The starting design is a 118-residue nanobody that sits against the strands and neighbouring loops of its target, a DUF503 domain-containing protein from an Acidobacteriota bacterium. All structures and binding effects here come from computational prediction, with none measured in a laboratory.

Target: MNIGLLTLEIFLPNSHSLKEKRFVMRSLKDRLRKFNISIAECDHQELWQRSTMGIVSICSDHQVLEKTLNAVVEESEKILNGSLSNYQIEYL

Starting design: QVQLVESGGGLVQAGGSLRLSCVVSGSTLSNVILGWYRQAPGKQRELVAAINRRGKLIYVDSVKGRFTISKDNAKKTVYLQMNSLKPEDTADYFCNLDKPGRRGYDVWGQGTQVTVSS

Structure prediction before any mutation:
């Protein structure tokens, strides 16, 4: 059993409301639904200009897990269009 | 244990300047996200400026050109230089250190008050 944690650090410096942030976050979650992942906002829920998203995946094959999480990163960069400040992948 | 202590707040006239300092103990300033946030009474805490883990500087539009975030790794100190202060900049200012991931942590200081009089 192989488990990976992907953390996305998102900055939206020009967001002026929780509504604006939640639209971006919903779009991200909807677009990532095609991957075998679970996704949730793990921190900064109260901030309009920031989000920390936690993403987990489980796979029997470590190479498939790596490919999945790397593909999620690539797709997240496209969706967030510069708002993805950084990311980190940890294998558990 | 990671601790953050802010200083440098006070009362200043509109158009004036202040420099906030945040001294960090228990952590290095490498591979972390550093930021300044502010909160006025009855308002949500909002981002002011941040340094991401790769050293990129992030500013909200309302402070661009007026505020500068920086750090000194040797002194373990994060700075916010605030110029051309306006009454709407009045708030408690909080320093944040955030190390994301499973063994990460998100630590806040106690804040320093900035009051800008017109």
């Amino acid at each position: 059993m192989n488990i990976g944690l992907l953390t996305l650090e998102i900055f939206l410096p020009n967001s002026h409301s929780l509504k604006e942030k939640r639209f971006v976050m919903r779009s991200l979650k909807d677009r990532l639904r095609k991957f075998n992942i679970s996704i949730a906002e793990c921190d900064h829920q109260e901030l309009w200009q920031r989000s920390t998203m936690g993403i987990v995946s489980i796979c029997s094959d470590h190479q498939v897990l790596e490919k999945t999480l790397n593909a999620v990163v690539e797709e997240s960069e496209k969706i967030l269009n510069g708002s993805l400040s950084n990311y980190q992948i940890e294998y558990l | 244990q990671v601790q953050l202590v802010e200083s440098g707040g006070g009362l200043v006239q509109a158009g004036g300047s202040l420099r906030l300092s945040c001294v960090v103990s228990g952590s290095t300033l490498s591979n972390v996200i550093l930021g300044w946030y502010r909160q006025a009474p009855g308002k949500q805490r909002e981002l002011v400026a941040a340094i991401n883990r790769r050293g990129k500087l992030i500013y909200v539009d309302s402070v661009k050109g007026r505020f500068t975030i920086s750090k000194d790794n040797a002194k373990k100190t994060v700075y916010l230089q605030m110029n051309s202060l306006k009454p709407e900049d009045t708030a408690d200012y909080f320093c944040n250190l955030d190390k994301p991931g499973r063994r990460g942590y998100d630590v806040w200081g106690q804040g320093t008050q900035v009051t800008v009089s017109s």

Numbering runs sequentially along each chain, without an antibody scheme. The binder's Ile33, Leu47, Ala50 and Ile58 gather around target Phe11, while its Tyr37 and Asp98 engage target Arg50. Each step tries one mutation on the working design, the best so far.

## Step 1: I33K

The binder's Ile33, in CDR1, rests against target Glu9 and Phe11. The predicted verdict on I33K is sharply reduced binding. No reliable pose emerges. Lysine could in principle pair with Glu9, but its long, charged chain probably replaces compact isoleucine poorly beside the aromatic ring.

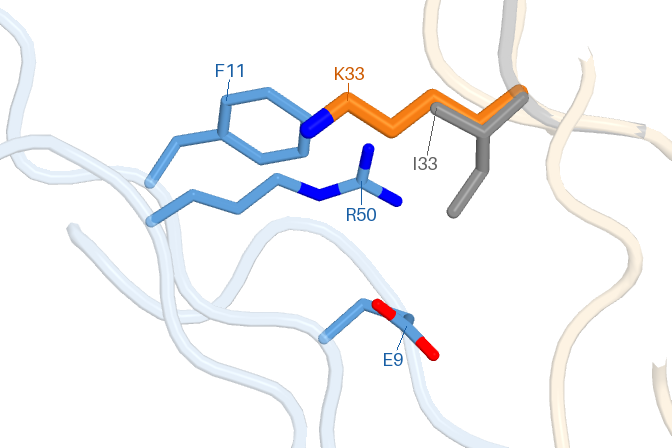
I33K laid onto the earlier pose, with the old side chain gray, the new one orange, and target Glu9, Phe11 and Arg50 blue. Each close-up shows one of several predicted models, with close polar atoms joined by dashes; some don't hold up in repeat predictions, and the text doesn't count them.

## Step 2: A50L

In CDR2, the binder's Ala50 touches target Phe11. Against the working design, A50L likely loses heavily on predicted binding. The variant cannot be placed with confidence, which suggests that leucine needs more room than this spot offers.

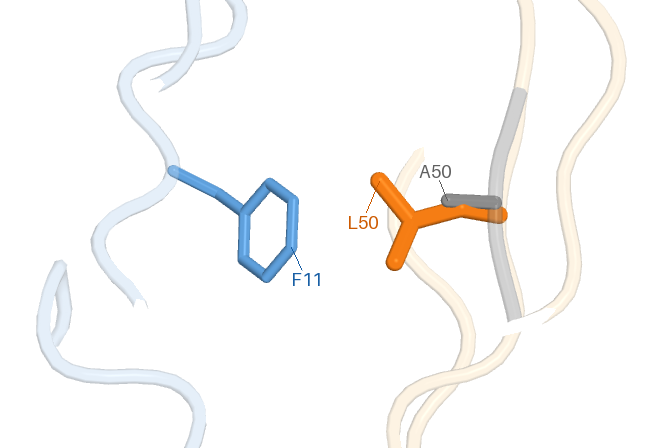
A50L beside target Phe11.

## Step 3: I58Q

Binder Ile58, also in CDR2, lies against target Phe11 and Pro13. The computed outcome of I58Q is strongly negative for binding. There is no trustworthy pose to inspect, but a polar amide is plausibly a poor partner for these two nonpolar rings.

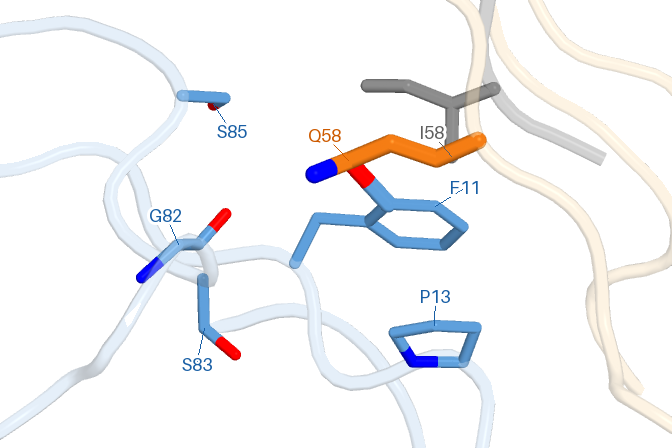
I58Q with target Phe11, Pro13 and nearby residues.

## Step 4: R53H

The binder's CDR2 residue Arg53 hydrogen-bonds to target Gln88 and the backbone of Tyr87. With R53H, the modelled association seems to hold. Histidine instead leans on target Asn86 and hydrogen-bonds to it, perhaps an even trade. The working design keeps arginine.

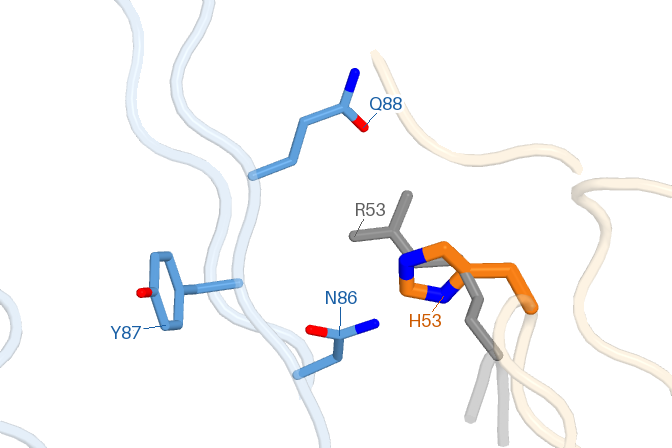
R53H near target Asn86, Tyr87 and Gln88.

## Step 5: Y59A

Tyr59, in the binder's CDR2, only grazes target Pro13. Y59A probably improves binding, according to the prediction, and joins the working design. Alanine has just as little contact with Pro13, and binder Asn52 loses its hydrogen bond to the backbone of target Ser85. The contacts do not explain the gain.

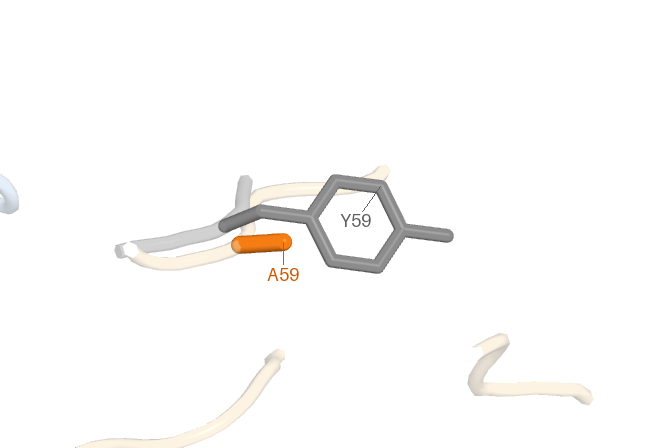
Y59A, with no target residue close enough to draw.

## Step 6: P100A

In CDR3, binder Pro100 sits against target Glu9. With P100A, the binder may well bind far less avidly, the prediction suggests. Alanine hardly reaches Glu9. Although binder Asn52 regains its backbone bond, other contacts go, including a salt bridge that binder Arg53 makes with Glu9 in the working design. Proline's rigidity may hold the loop in a shape that supports the wider interface.

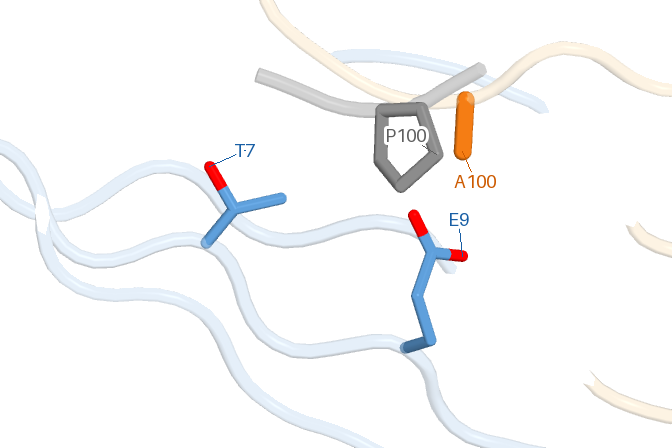
P100A beside target Thr7 and Glu9.

## Step 7: N52W

The binder's Asn52, in CDR2, hydrogen-bonds to target Ser85. The computed verdict on N52W is greatly reduced binding. No convincing pose forms. Tryptophan is probably too bulky to stand in for a small polar residue so near target Phe11.

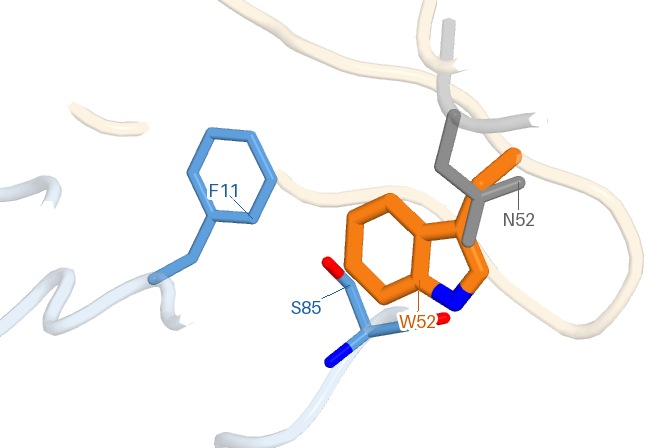
N52W with target Phe11 and Ser85.

## Step 8: I33F

In the working design, binder Ile33 touches target Arg50 as well as Glu9 and Phe11. Against that design, I33F likely loses on predicted binding by a wide margin. Its placement on the target is uncertain. Being hydrophobic is apparently not enough here, and a broad, rigid ring may not fit.

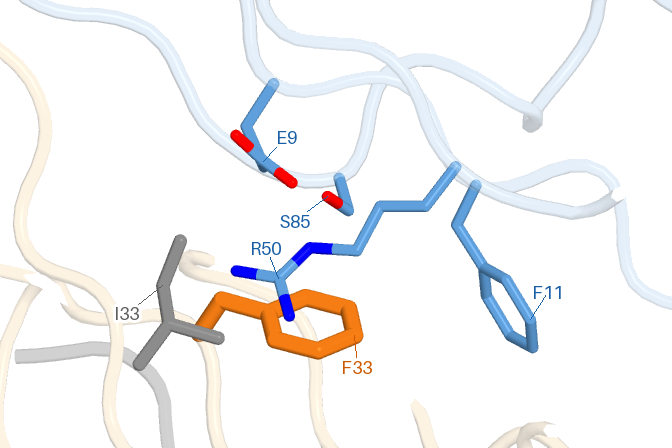
I33F among target Glu9, Phe11, Arg50 and Ser85.

## Step 9: I33M

This mutation puts flexible methionine where binder Ile33 meets the same three target residues. The computed outcome of I33M is strongly negative for binding. Methionine reaches target Glu9 and Phe11 but not Arg50. Binder Tyr37 also stops packing against Arg50, and binder Arg53 loses its salt bridge, though binder Arg102 gains one with target Glu90. Together with lysine and phenylalanine, this points to a need for isoleucine's short, branched shape.

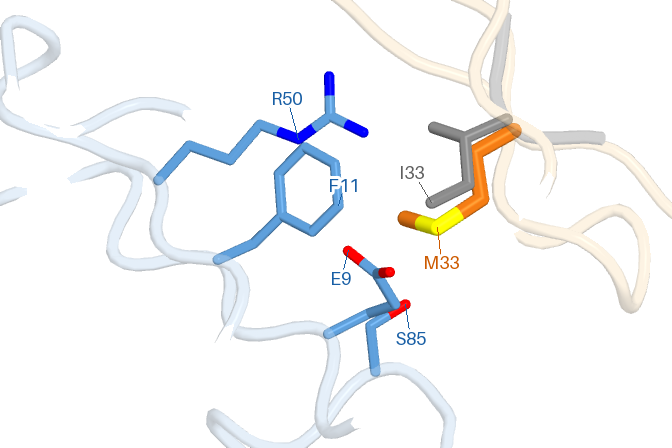
I33M among target Glu9, Phe11, Arg50 and Ser85.

## Step 10: D106Y

Binder Asp106, in CDR3, hydrogen-bonds to target His44 and presses against target Asp43, another negative charge. With D106Y, the predicted association seems to hold. Tyrosine lies against both residues, removing the charge conflict but giving up the hydrogen bond. These effects may cancel, and the mutation is not kept.

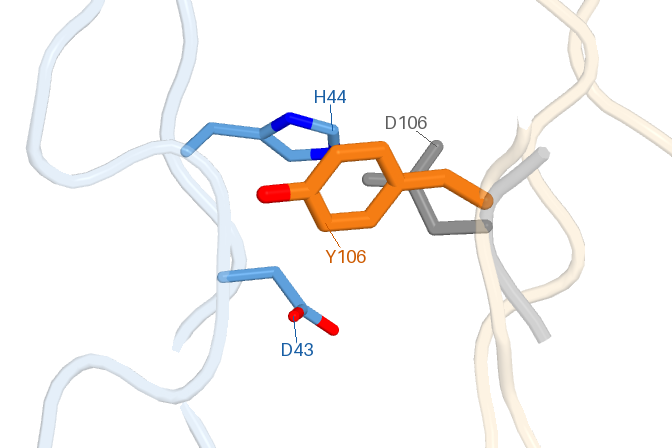
D106Y beside target Asp43 and His44.

## Step 11: R54Q

The binder's Arg54, in CDR2, rests on target Asn86 and hydrogen-bonds to it. R54Q probably makes no difference to predicted binding. Glutamine keeps the packing without the bond, suggesting that neither the bond nor the charge matters much. Arginine stays.

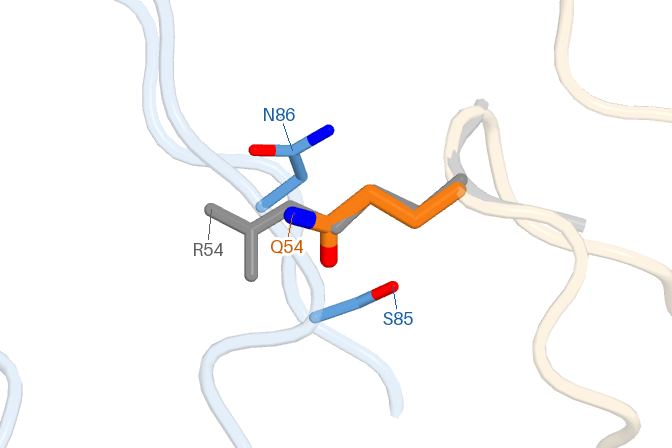
R54Q near target Ser85 and Asn86.

## Step 12: D106S

Serine now replaces binder Asp106, which contacts target Asp43 and His44. With D106S, the binder may well bind more avidly, by the prediction, and the working design takes the mutation. Serine only brushes the two target residues. Since tyrosine also removed the charge and merely tied, the benefit may come from easing repulsion without adding bulk.

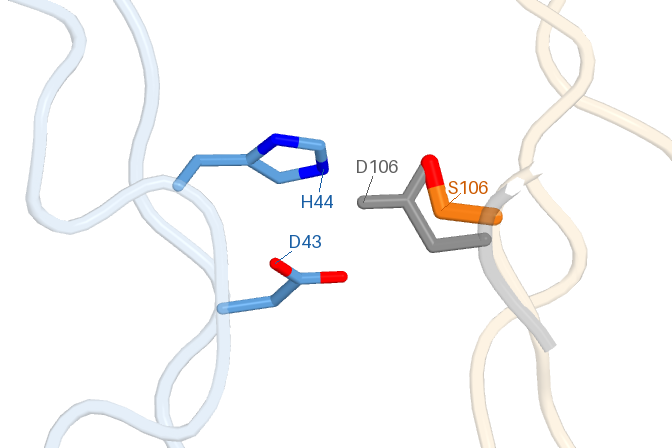
D106S beside target Asp43 and His44.

## Step 13: A59Y

This mutation restores the original tyrosine at binder Ala59, which scarcely meets target Pro13. The predicted verdict on A59Y is essentially unchanged binding. Tyrosine again makes only glancing contact. Alanine stays, but its earlier advantage does not show alongside Ser106, so that gain deserves caution.

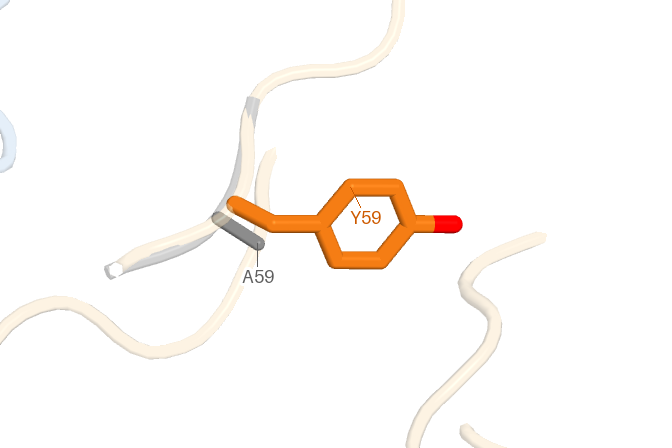
A59Y, with no target residue near enough to show.

## Step 14: A50I

Branched isoleucine replaces binder Ala50, whose methyl group meets target Phe11. Against the working design, A50I likely loses badly on computed binding. Isoleucine still touches Phe11, but the binder's Ile33 and Leu47 both lose contact with that ring. The larger residue seems to prop the surfaces apart, and new hydrogen bonds elsewhere do not compensate.

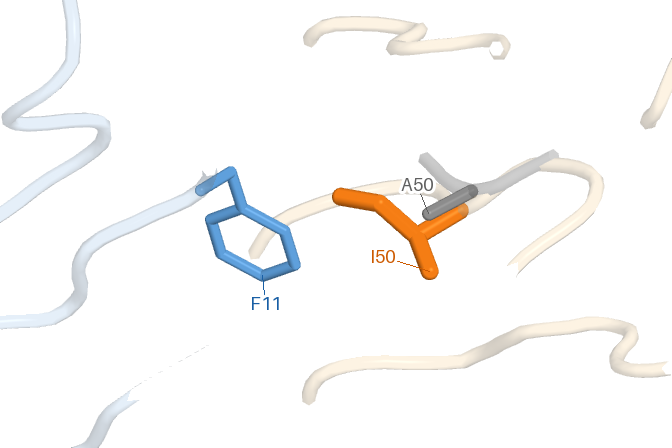
A50I beside target Phe11.

## Step 15: A50F

Here an aromatic ring takes the place of binder Ala50, opposite target Phe11. The computed outcome of A50F is strongly negative for binding. The new ring contacts target Phe11 and Ser85, but binder Asn52 loses its bond to Ser85, binder Arg53 its salt bridge, and binder Tyr37 its contact with target Leu47. As with leucine and isoleucine, crowding is the likely cause.

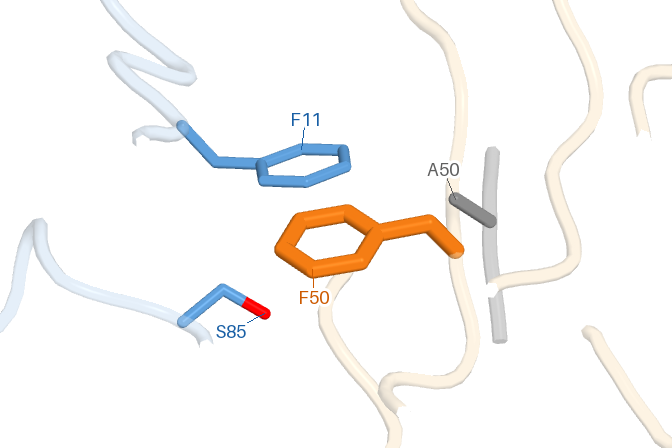
A50F with target Phe11 and Ser85.

## Step 16: D98T

Binder Asp98, in CDR3, forms a salt bridge with target Arg50 and a hydrogen bond with target His44, while lying near the like charge of target Asp43. With D98T, the modelled association seems to deteriorate severely. Threonine offers Arg50 only a hydrogen bond, and the binder's Tyr37 and Arg53 lose contacts too. The salt bridge is probably worth more than the nearby repulsion costs.

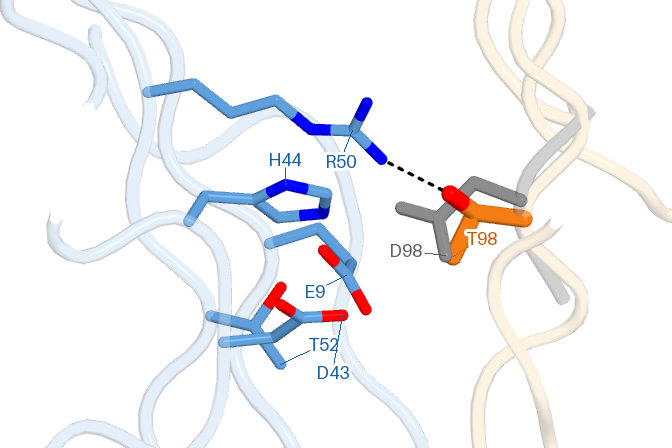
D98T among target Glu9, Asp43, His44, Arg50 and Thr52.

## Step 17: R53I

In the working design, binder Arg53 pairs with target Glu9 and hydrogen-bonds to the backbone of target Tyr87. R53I probably leaves predicted binding about the same. Isoleucine gives up both interactions and settles against target Asn86. With histidine also tolerated, this position appears adaptable. Arginine is retained.

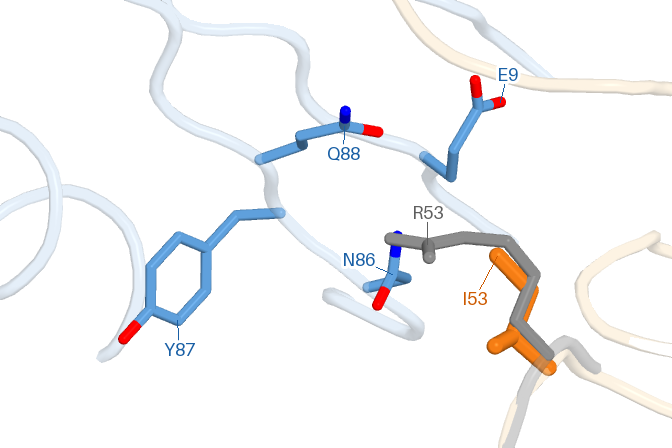
R53I near target Glu9, Asn86, Tyr87 and Gln88.

## The resulting design

The best design overall carries Y59A and D106S. It is predicted to bind far better than the start, with moderate confidence in the modelled interface.

Final design: QVQLVESGGGLVQAGGSLRLSCVVSGSTLSNVILGWYRQAPGKQRELVAAINRRGKLIAVDSVKGRFTISKDNAKKTVYLQMNSLKPEDTADYFCNLDKPGRRGYSVWGQGTQVTVSS

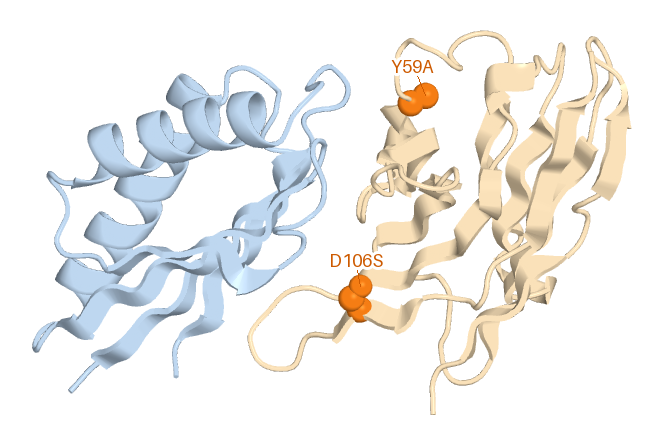
The final complex, with the target pale blue, the binder pale orange, and binder Ala59 and Ser106 as orange spheres.

## What this target wants

The predictions favor a close nonpolar fit around target Phe11, with branched isoleucine at binder position 33, tiny alanine at 50 and hydrophobic isoleucine at 58. They also favor the binder's small, polar Asn52 at target Ser85, its acidic Asp98 at target Arg50 and its rigid Pro100 at target Glu9. Framework residues such as the binder's Tyr37 and Leu47 add contacts but were never varied.

Opposite target Asp43, small, neutral serine is the preferred residue tried at binder position 106. Positions 53 and 54 tolerate change, and the case for alanine at 59 is mixed. The predictions argue against adding bulk at 50 or 52, reshaping 33, making 58 polar, or giving up the salt bridge to target Arg50.